The starting design is a 64-residue minibinder set against a PaaI family thioesterase from Nevskia.

Target sequence: MNPVFSMTADEQQHFFITRVPHNEALGMRVTHCSPGKLSFDLPYSAELVGNPVTGEMHEGTLTVLLDATAGSVVLTQLDDLRRTATLDLRLDFLRRAKAGADIHCDAWCLTITDHVATVRAIAHEGDSADPVAVATGSFAVFPPSTKPAAGAAT

Starting design: MDDDDDDRRTVHLHEDPDHDELVVIDIRRGRIVRIWRLPAEGFVLDPEERERVRRLRRRVLRRR

The two are predicted to dock like this:
């Protein structure tokens, strides 16, 4: 049983966001968590603007959002906290995000085969049929680690 | 004139197993225009995990 589904909403927020520095710094929030599907929101913030003339969000911010959501969805398909790593994630930016818009990111874990998880994600402003960006990629899934860190004693 | 770069943009990301960083490759009009790095926010990889990432990434890229 994946422990993520026994968590409260606040515990999921801590697990996916608060304890991950980039996710917390950007202000991401968990909005959906079920087997094979995970959603994060990125509320608009003036500190995240990359183009001050247009008010557009910095492209690195959307890149981090998509990678974080896509990598985290893999954990909803595992029995425990496993180690993962990005093997290749392709992002296609289809249009600019509107100034002032909150961004919603939905991700799906499509398969896990031979220690590789295949994922898809989209970023949008509330209408998933009109995405700002789409992502497809693969993550390594490692065997469960022992409870203590390597070389550490309890 | 061409300040509006909303023509197709592609970004590729992968973890650099030697440095705990994500490598970000920004591609526009079929050309690499920038390579930059972010701290990887996942687990720190041990040496066996780093070698596995190298092998698995080669396999994933060959299927493209």
């Amino acid at each position: 049983m994946n422990p993520v589904f026994s968590m409260t909403a606040d515990e999921q927020q801590h697990f996916f966001i608060t304890r991950v520095p980039h996710n917390e710094a950007l202000g991401m929030r968990v909005t959906h968590c079920s087997p094979g599907k995970l959603s994060f929101d990125l509320p608009y913030s003036a500190e995240l603007v990359g183009n001050p003339v247009t008010g557009e969000m910095h492209e690195g911010t959307l890149t981090v959002l998509l990678d974080a959501t896509a990598g985290s969805v893999v954990l909803t398909q595992l029995d425990d906290l496993r180690r993962t790593a990005t093997l290749d994630l392709r992002l296609d930016f289809l249009r600019r995000a509107k100034a002032g818009a909150d961004i919603h990111c939905d991700a799906w874990c499509l398969t896990i085969t031979d220690h590789v998880a295949t994922v898809r994600a989209i970023a949008h402003e509330g209408d998933s049929a009109d995405p700002v960006a789409v992502a497809t990629g693969s993550f390594a899934v490692f065997p469960p680690s022992t409870k203590p860190a390597a070389g550490a004693a309890t | 004139m061409d300040d509006d770069d909303d023509d197709r943009r592609t970004v590729h990301l992968h973890e650099d197993p030697d440095h705990d960083e994500l490598v970000v490759i920004d591609i526009r009009r079929g050309r690499i225009v920038r390579i930059w790095r972010l701290p990887a926010e996942g687990f720190v990889l041990d040496p066996e995990e780093r070698e596995r990432v190298r092998r698995l990434r080669r396999r994933v890229l060959r299927r493209r």

The binder's first strand pairs with the target strand spanning T86 to F93, resting V11 and L13 on the target's L89, L91 and F93. Its helix covers the target's L87, V116 and F142, with salt bridges at either end. All structures and effects on binding here are modeled estimates, untested by experiment. Each trial builds on the best design so far and is compared with it.

Problem 1. Is predicted binding enhanced by D5T, F43M and L56V together?

Solution. No, it is greatly diminished. M43 adds the target's T84 and F142 to its contact with R83, but the shorter V56 loses V116 and A140. Position 5 makes no lasting contact either way. Thinner helix packing may contribute, though no swap is isolated.

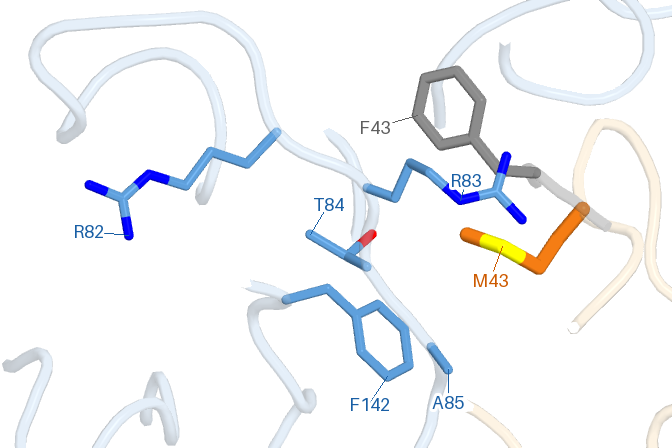
F43M beside target R83, T84 and F142, with the old side chain gray, the new orange and target residues blue. Dashes in these pictures mark polar contacts in a single prediction; the description keeps to bonds found in a majority of the models.

Problem 2. Should the combination D6T, L13E and L38F be avoided?

Solution. Yes, predicted binding drops. E13 keeps its backbone pairing but loses the target's L91 and brings a negative charge near the target's D67, a likely repulsion. T6 and F38 also give up contacts, with the target's R96 and, marginally, V64.

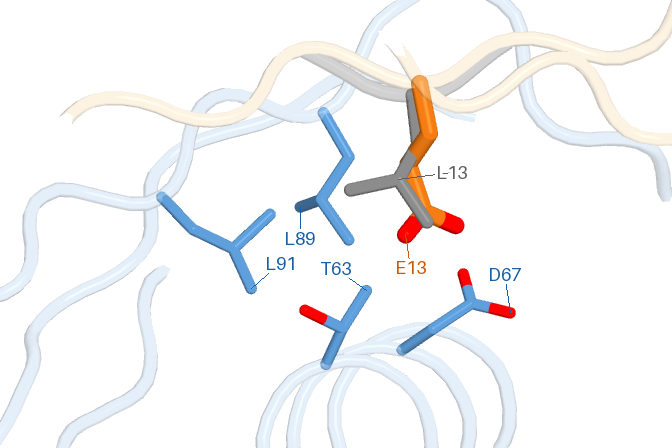
L13E among target T63, D67, L89 and L91.

Problem 3. With T10K, is binding tightened or loosened?

Solution. Tightened, by the look of the model. Threonine lies against the target's R90 and hydrogen-bonds to D92; lysine forms a salt bridge with D92 instead. That charge pairing probably outweighs the binder's lost H12 hydrogen bond to target D88. T10K is carried forward.

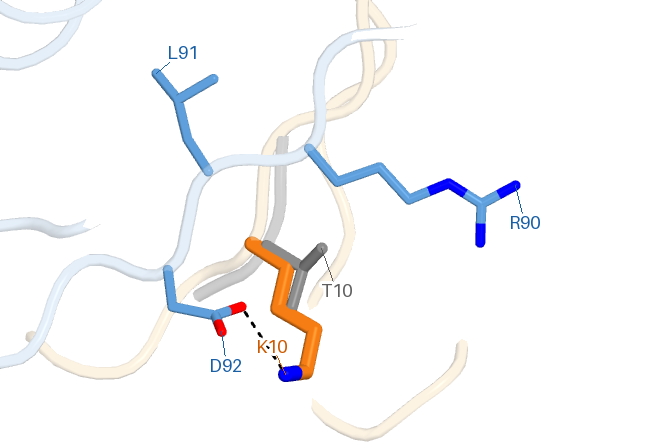
T10K with target R90, L91 and D92.

Problem 4. Is it correct to say that the D6E, E49Q variant outperforms the best design so far?

Solution. Incorrect; it is predicted to bind far more weakly. Q49 still touches the target's F142 but, being neutral, loses the salt bridge to R83. Backbone hydrogen bonds involving the binder's V44 and R59 also vanish. Position 6 gives up only a faint contact, so the lost charge is the likelier cause.

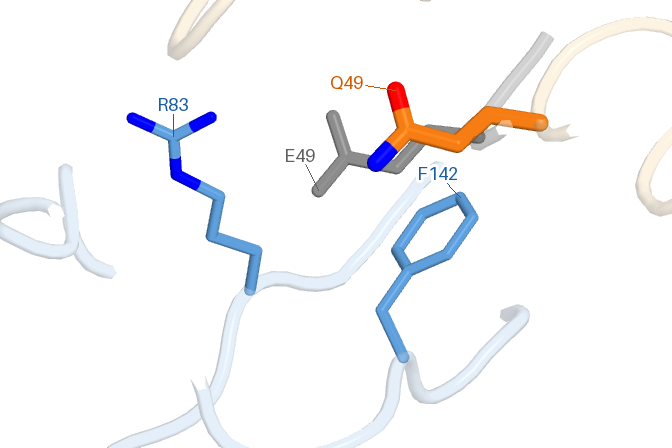
E49Q near target R83 and F142.

Problem 5. Does the K10R variant lose predicted affinity?

Solution. Yes, affinity is lost in the model. Arginine keeps the bridge to the target's D92, but its broader tip lies against the target's R90. These like charges presumably repel.

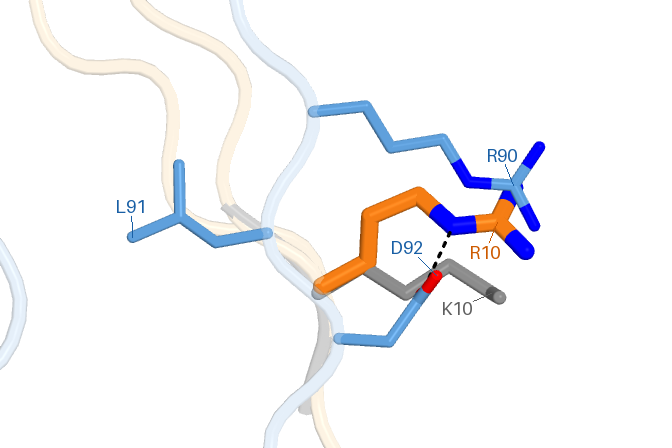
K10R with target R90, L91 and D92.

Problem 6. Is predicted binding enhanced by R8L, P39N and R52V?

Solution. No, it is diminished. V52 retains the target's F142 but no longer reaches P143. N39 trades packing on the target's H22 for a backbone hydrogen bond, while position 8 stays peripheral. Reduced packing is a plausible, shared explanation.

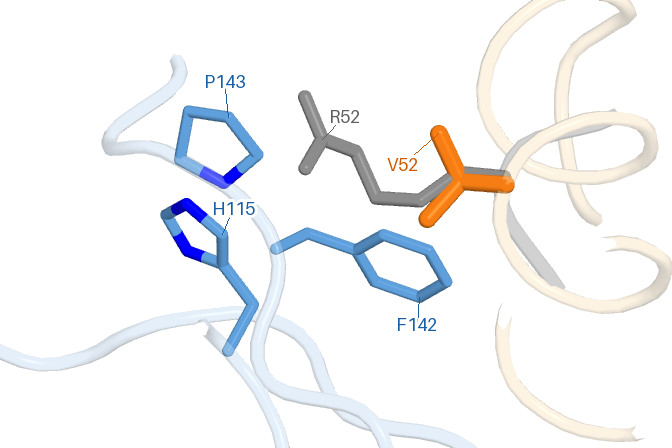
R52V beside target H115, F142 and P143.

Problem 7. Should V60A be avoided?

Solution. Yes, predicted binding drops sharply. Valine sits on the target's V116 and S138, whereas alanine makes no lasting contact. The binder's neighboring R59 and L61 lose contacts too, suggesting that valine's bulk seats this end of the helix.

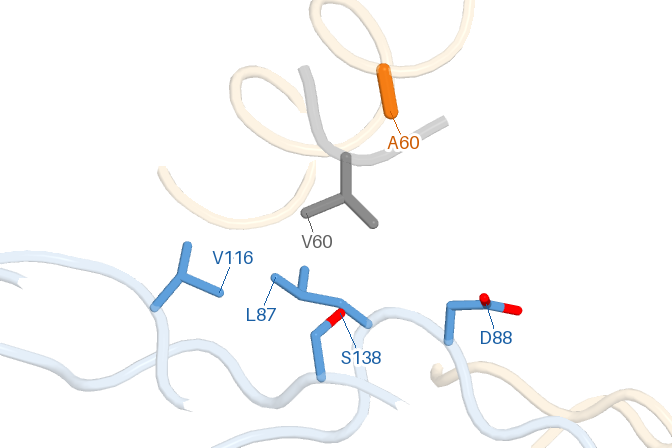
V60A with target L87, D88, V116 and S138.

Problem 8. With R9L and R52M, is binding tightened or loosened?

Solution. Tightened, according to the prediction. L9 surrenders salt bridges to the target's E56 and E59 but rests on F93 and keeps its backbone bond. M52 adds the target's H115 to F142 and P143. Nonpolar chains seem to suit these ring-lined surfaces, though neither swap can be credited alone. Both are kept.

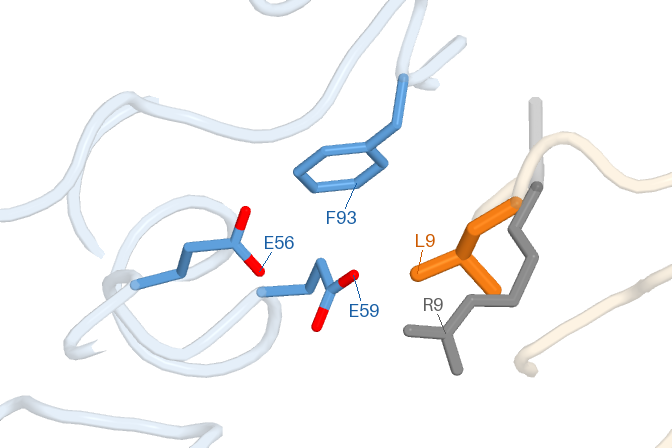
R9L near target E56, E59 and F93.

Problem 9. Is it correct to say that the H14F variant outperforms the best design so far?

Solution. Incorrect; predicted binding is on par. Either ring only grazes the target's T86, L87 and D88, apparently leaving little to gain. H14 stays.

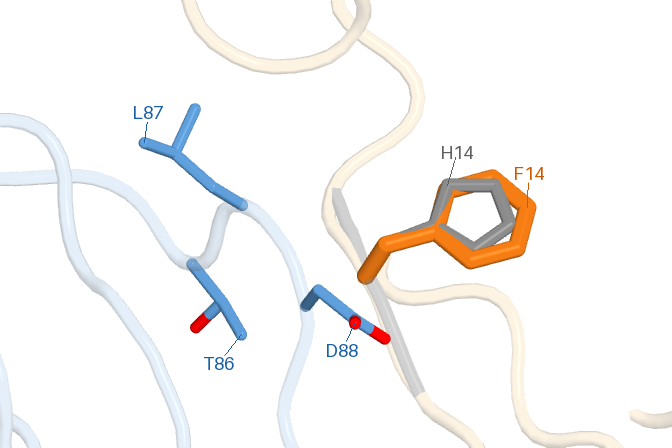
H14F beside target T86, L87 and D88.

Problem 10. Does the H14F, V44T variant lose predicted affinity?

Solution. No, modeled affinity is preserved. F14 again skims the surface. Position 44 bonds to the target's R83 through its own backbone, which threonine supplies as well as valine does. Neither swap is kept.

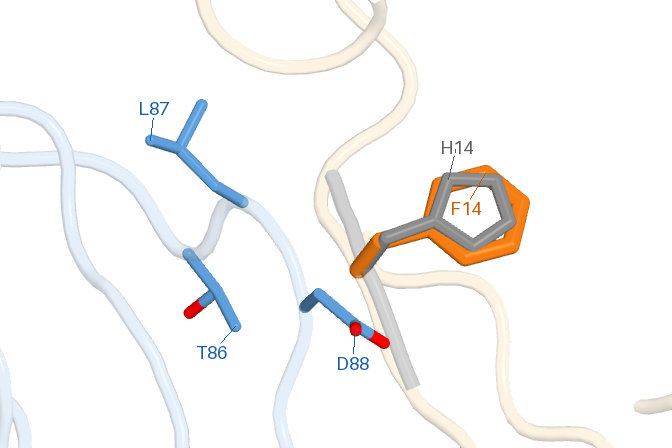
H14F with target T86, L87 and D88.

Problem 11. Is predicted binding enhanced by E15R, H19T and F43N?

Solution. Yes, it is enhanced. R15 keeps the backbone pairing with the target's T86 and now lies along A85 and T86. N43 exchanges packing on the target's R83 for a hydrogen bond to T84's backbone. Position 19 remains off the interface. Either new interaction could help, and all three swaps go forward.

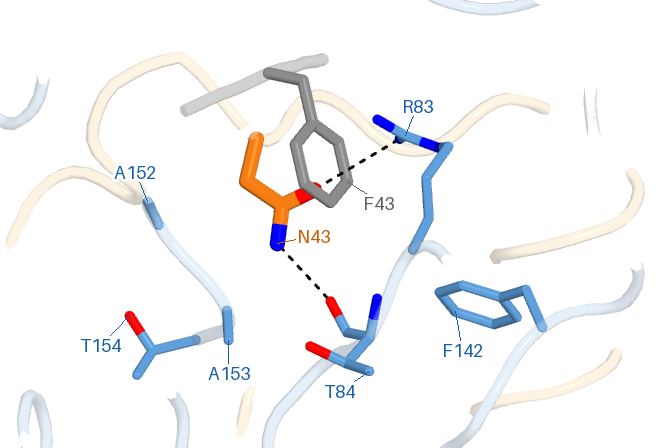
F43N near target R83, T84 and F142.

Problem 12. Should the pair V11L and L38T be avoided?

Solution. Yes, predicted binding drops. L11 reaches the target's T63 but stops packing on L91. The smaller, polar T38 loses the target's V64 and only brushes H22. Both nonpolar patches may fit less snugly.

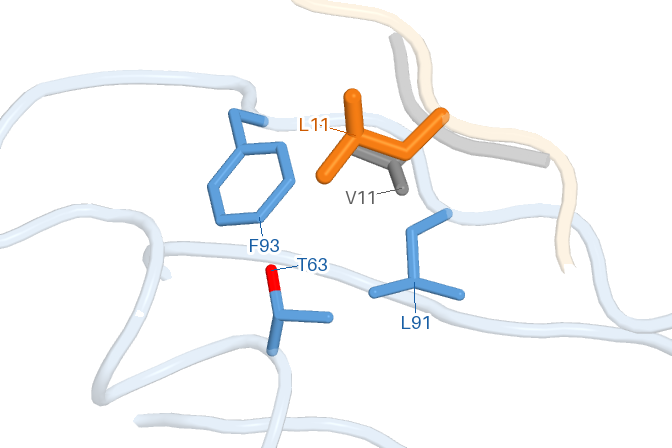
V11L among target T63, L91 and F93.

Problem 13. With L56V alone, is binding tightened or loosened?

Solution. Loosened, by the look of the model. Leucine nestles among the target's L87, H115, V116 and A140; valine merely grazes the first three. Its shorter reach probably underfills the site, and may explain part of the first trial's loss.

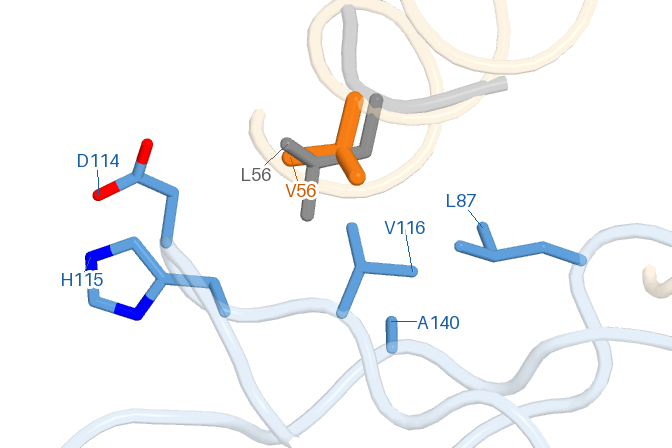
L56V with target L87, H115, V116 and A140.

Problem 14. Is it correct to say that the L22M, E41P variant outperforms the best design so far?

Solution. Incorrect; the two are predicted to bind comparably. Binder position 22 moves from the target's T154 to T86. P41 loses the hydrogen bonds to the target's H22 and most of its packing. Contacts shift both ways elsewhere, without clearly explaining the tie. Neither swap is kept.

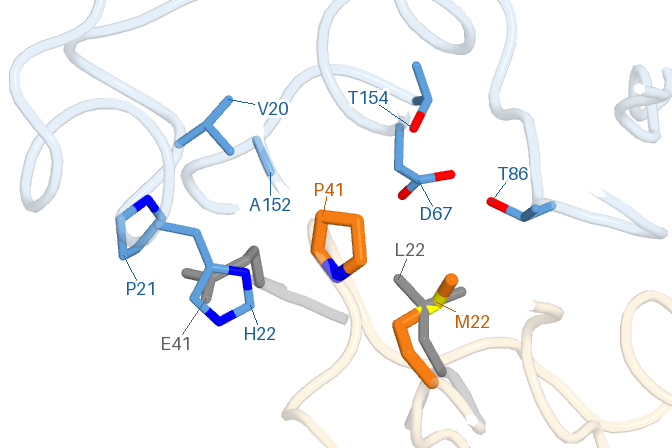
E41P and L22M with target V20, P21, H22, T86 and T154.

Problem 15. Does the W36S, E49Y variant lose predicted affinity?

Solution. Yes, the model shows a loss. Y49 gains packing and a hydrogen bond at the target's P143 but forfeits salt bridges to R83 and K147. Small S36 loses tryptophan's contact with the target's G60. As with E49Q, removing the charge may hurt, though again another swap accompanies it.

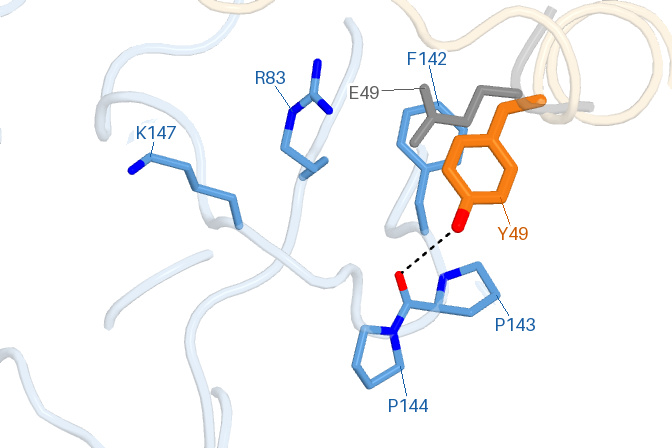
E49Y beside target R83, F142, P143 and K147.

Problem 16. Is predicted binding enhanced by L13I, R57T and R64W?

Solution. No, it is diminished. I13, branching nearer the backbone, loses the target's T63 and D67. T57 drops the hydrogen bond to the target's L87 backbone, and W64 loses the salt bridge to D88. Any of these could contribute.

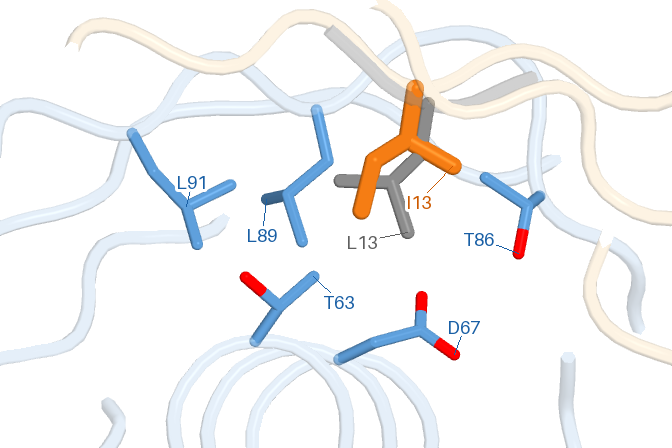
L13I among target T63, D67, L89 and L91.

The best design overall comes from trial 11 and carries R9L, T10K, E15R, H19T, F43N and R52M. It is predicted to bind far better than the start, with a confidently modeled interface.

Final design: MDDDDDDRLKVHLHRDPDTDELVVIDIRRGRIVRIWRLPAEGNVLDPEEREMVRRLRRRVLRRR

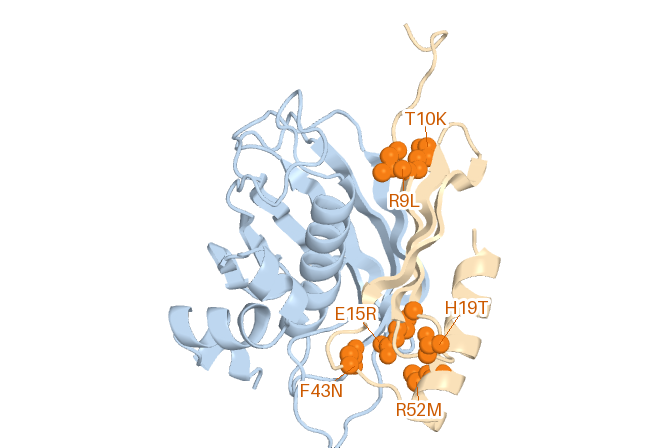
The final complex, with the target pale blue, the binder pale orange and side chains changed from the start as orange spheres.

The predictions favor a binder strand paired with the target's T86 to F93, presenting L9, V11 and L13 to the surface around L89, L91 and F93. They prefer lysine at binder position 10 to meet the target's D92. On the helix, they favor L56 and V60 covering the target's V116 and its neighbors. With less certainty, since these come from combined swaps, they favor M52 by the target's F142, an acid at 49 facing R83 and K147, and R15 and N43 beside the target's T84 to T86. Binder positions 14 and 44 tolerate the swaps tried. The models argue against shrinking 56 or 60, putting arginine at 10 and, more tentatively, placing an acid near the target's D67 or neutralizing the binder's E49.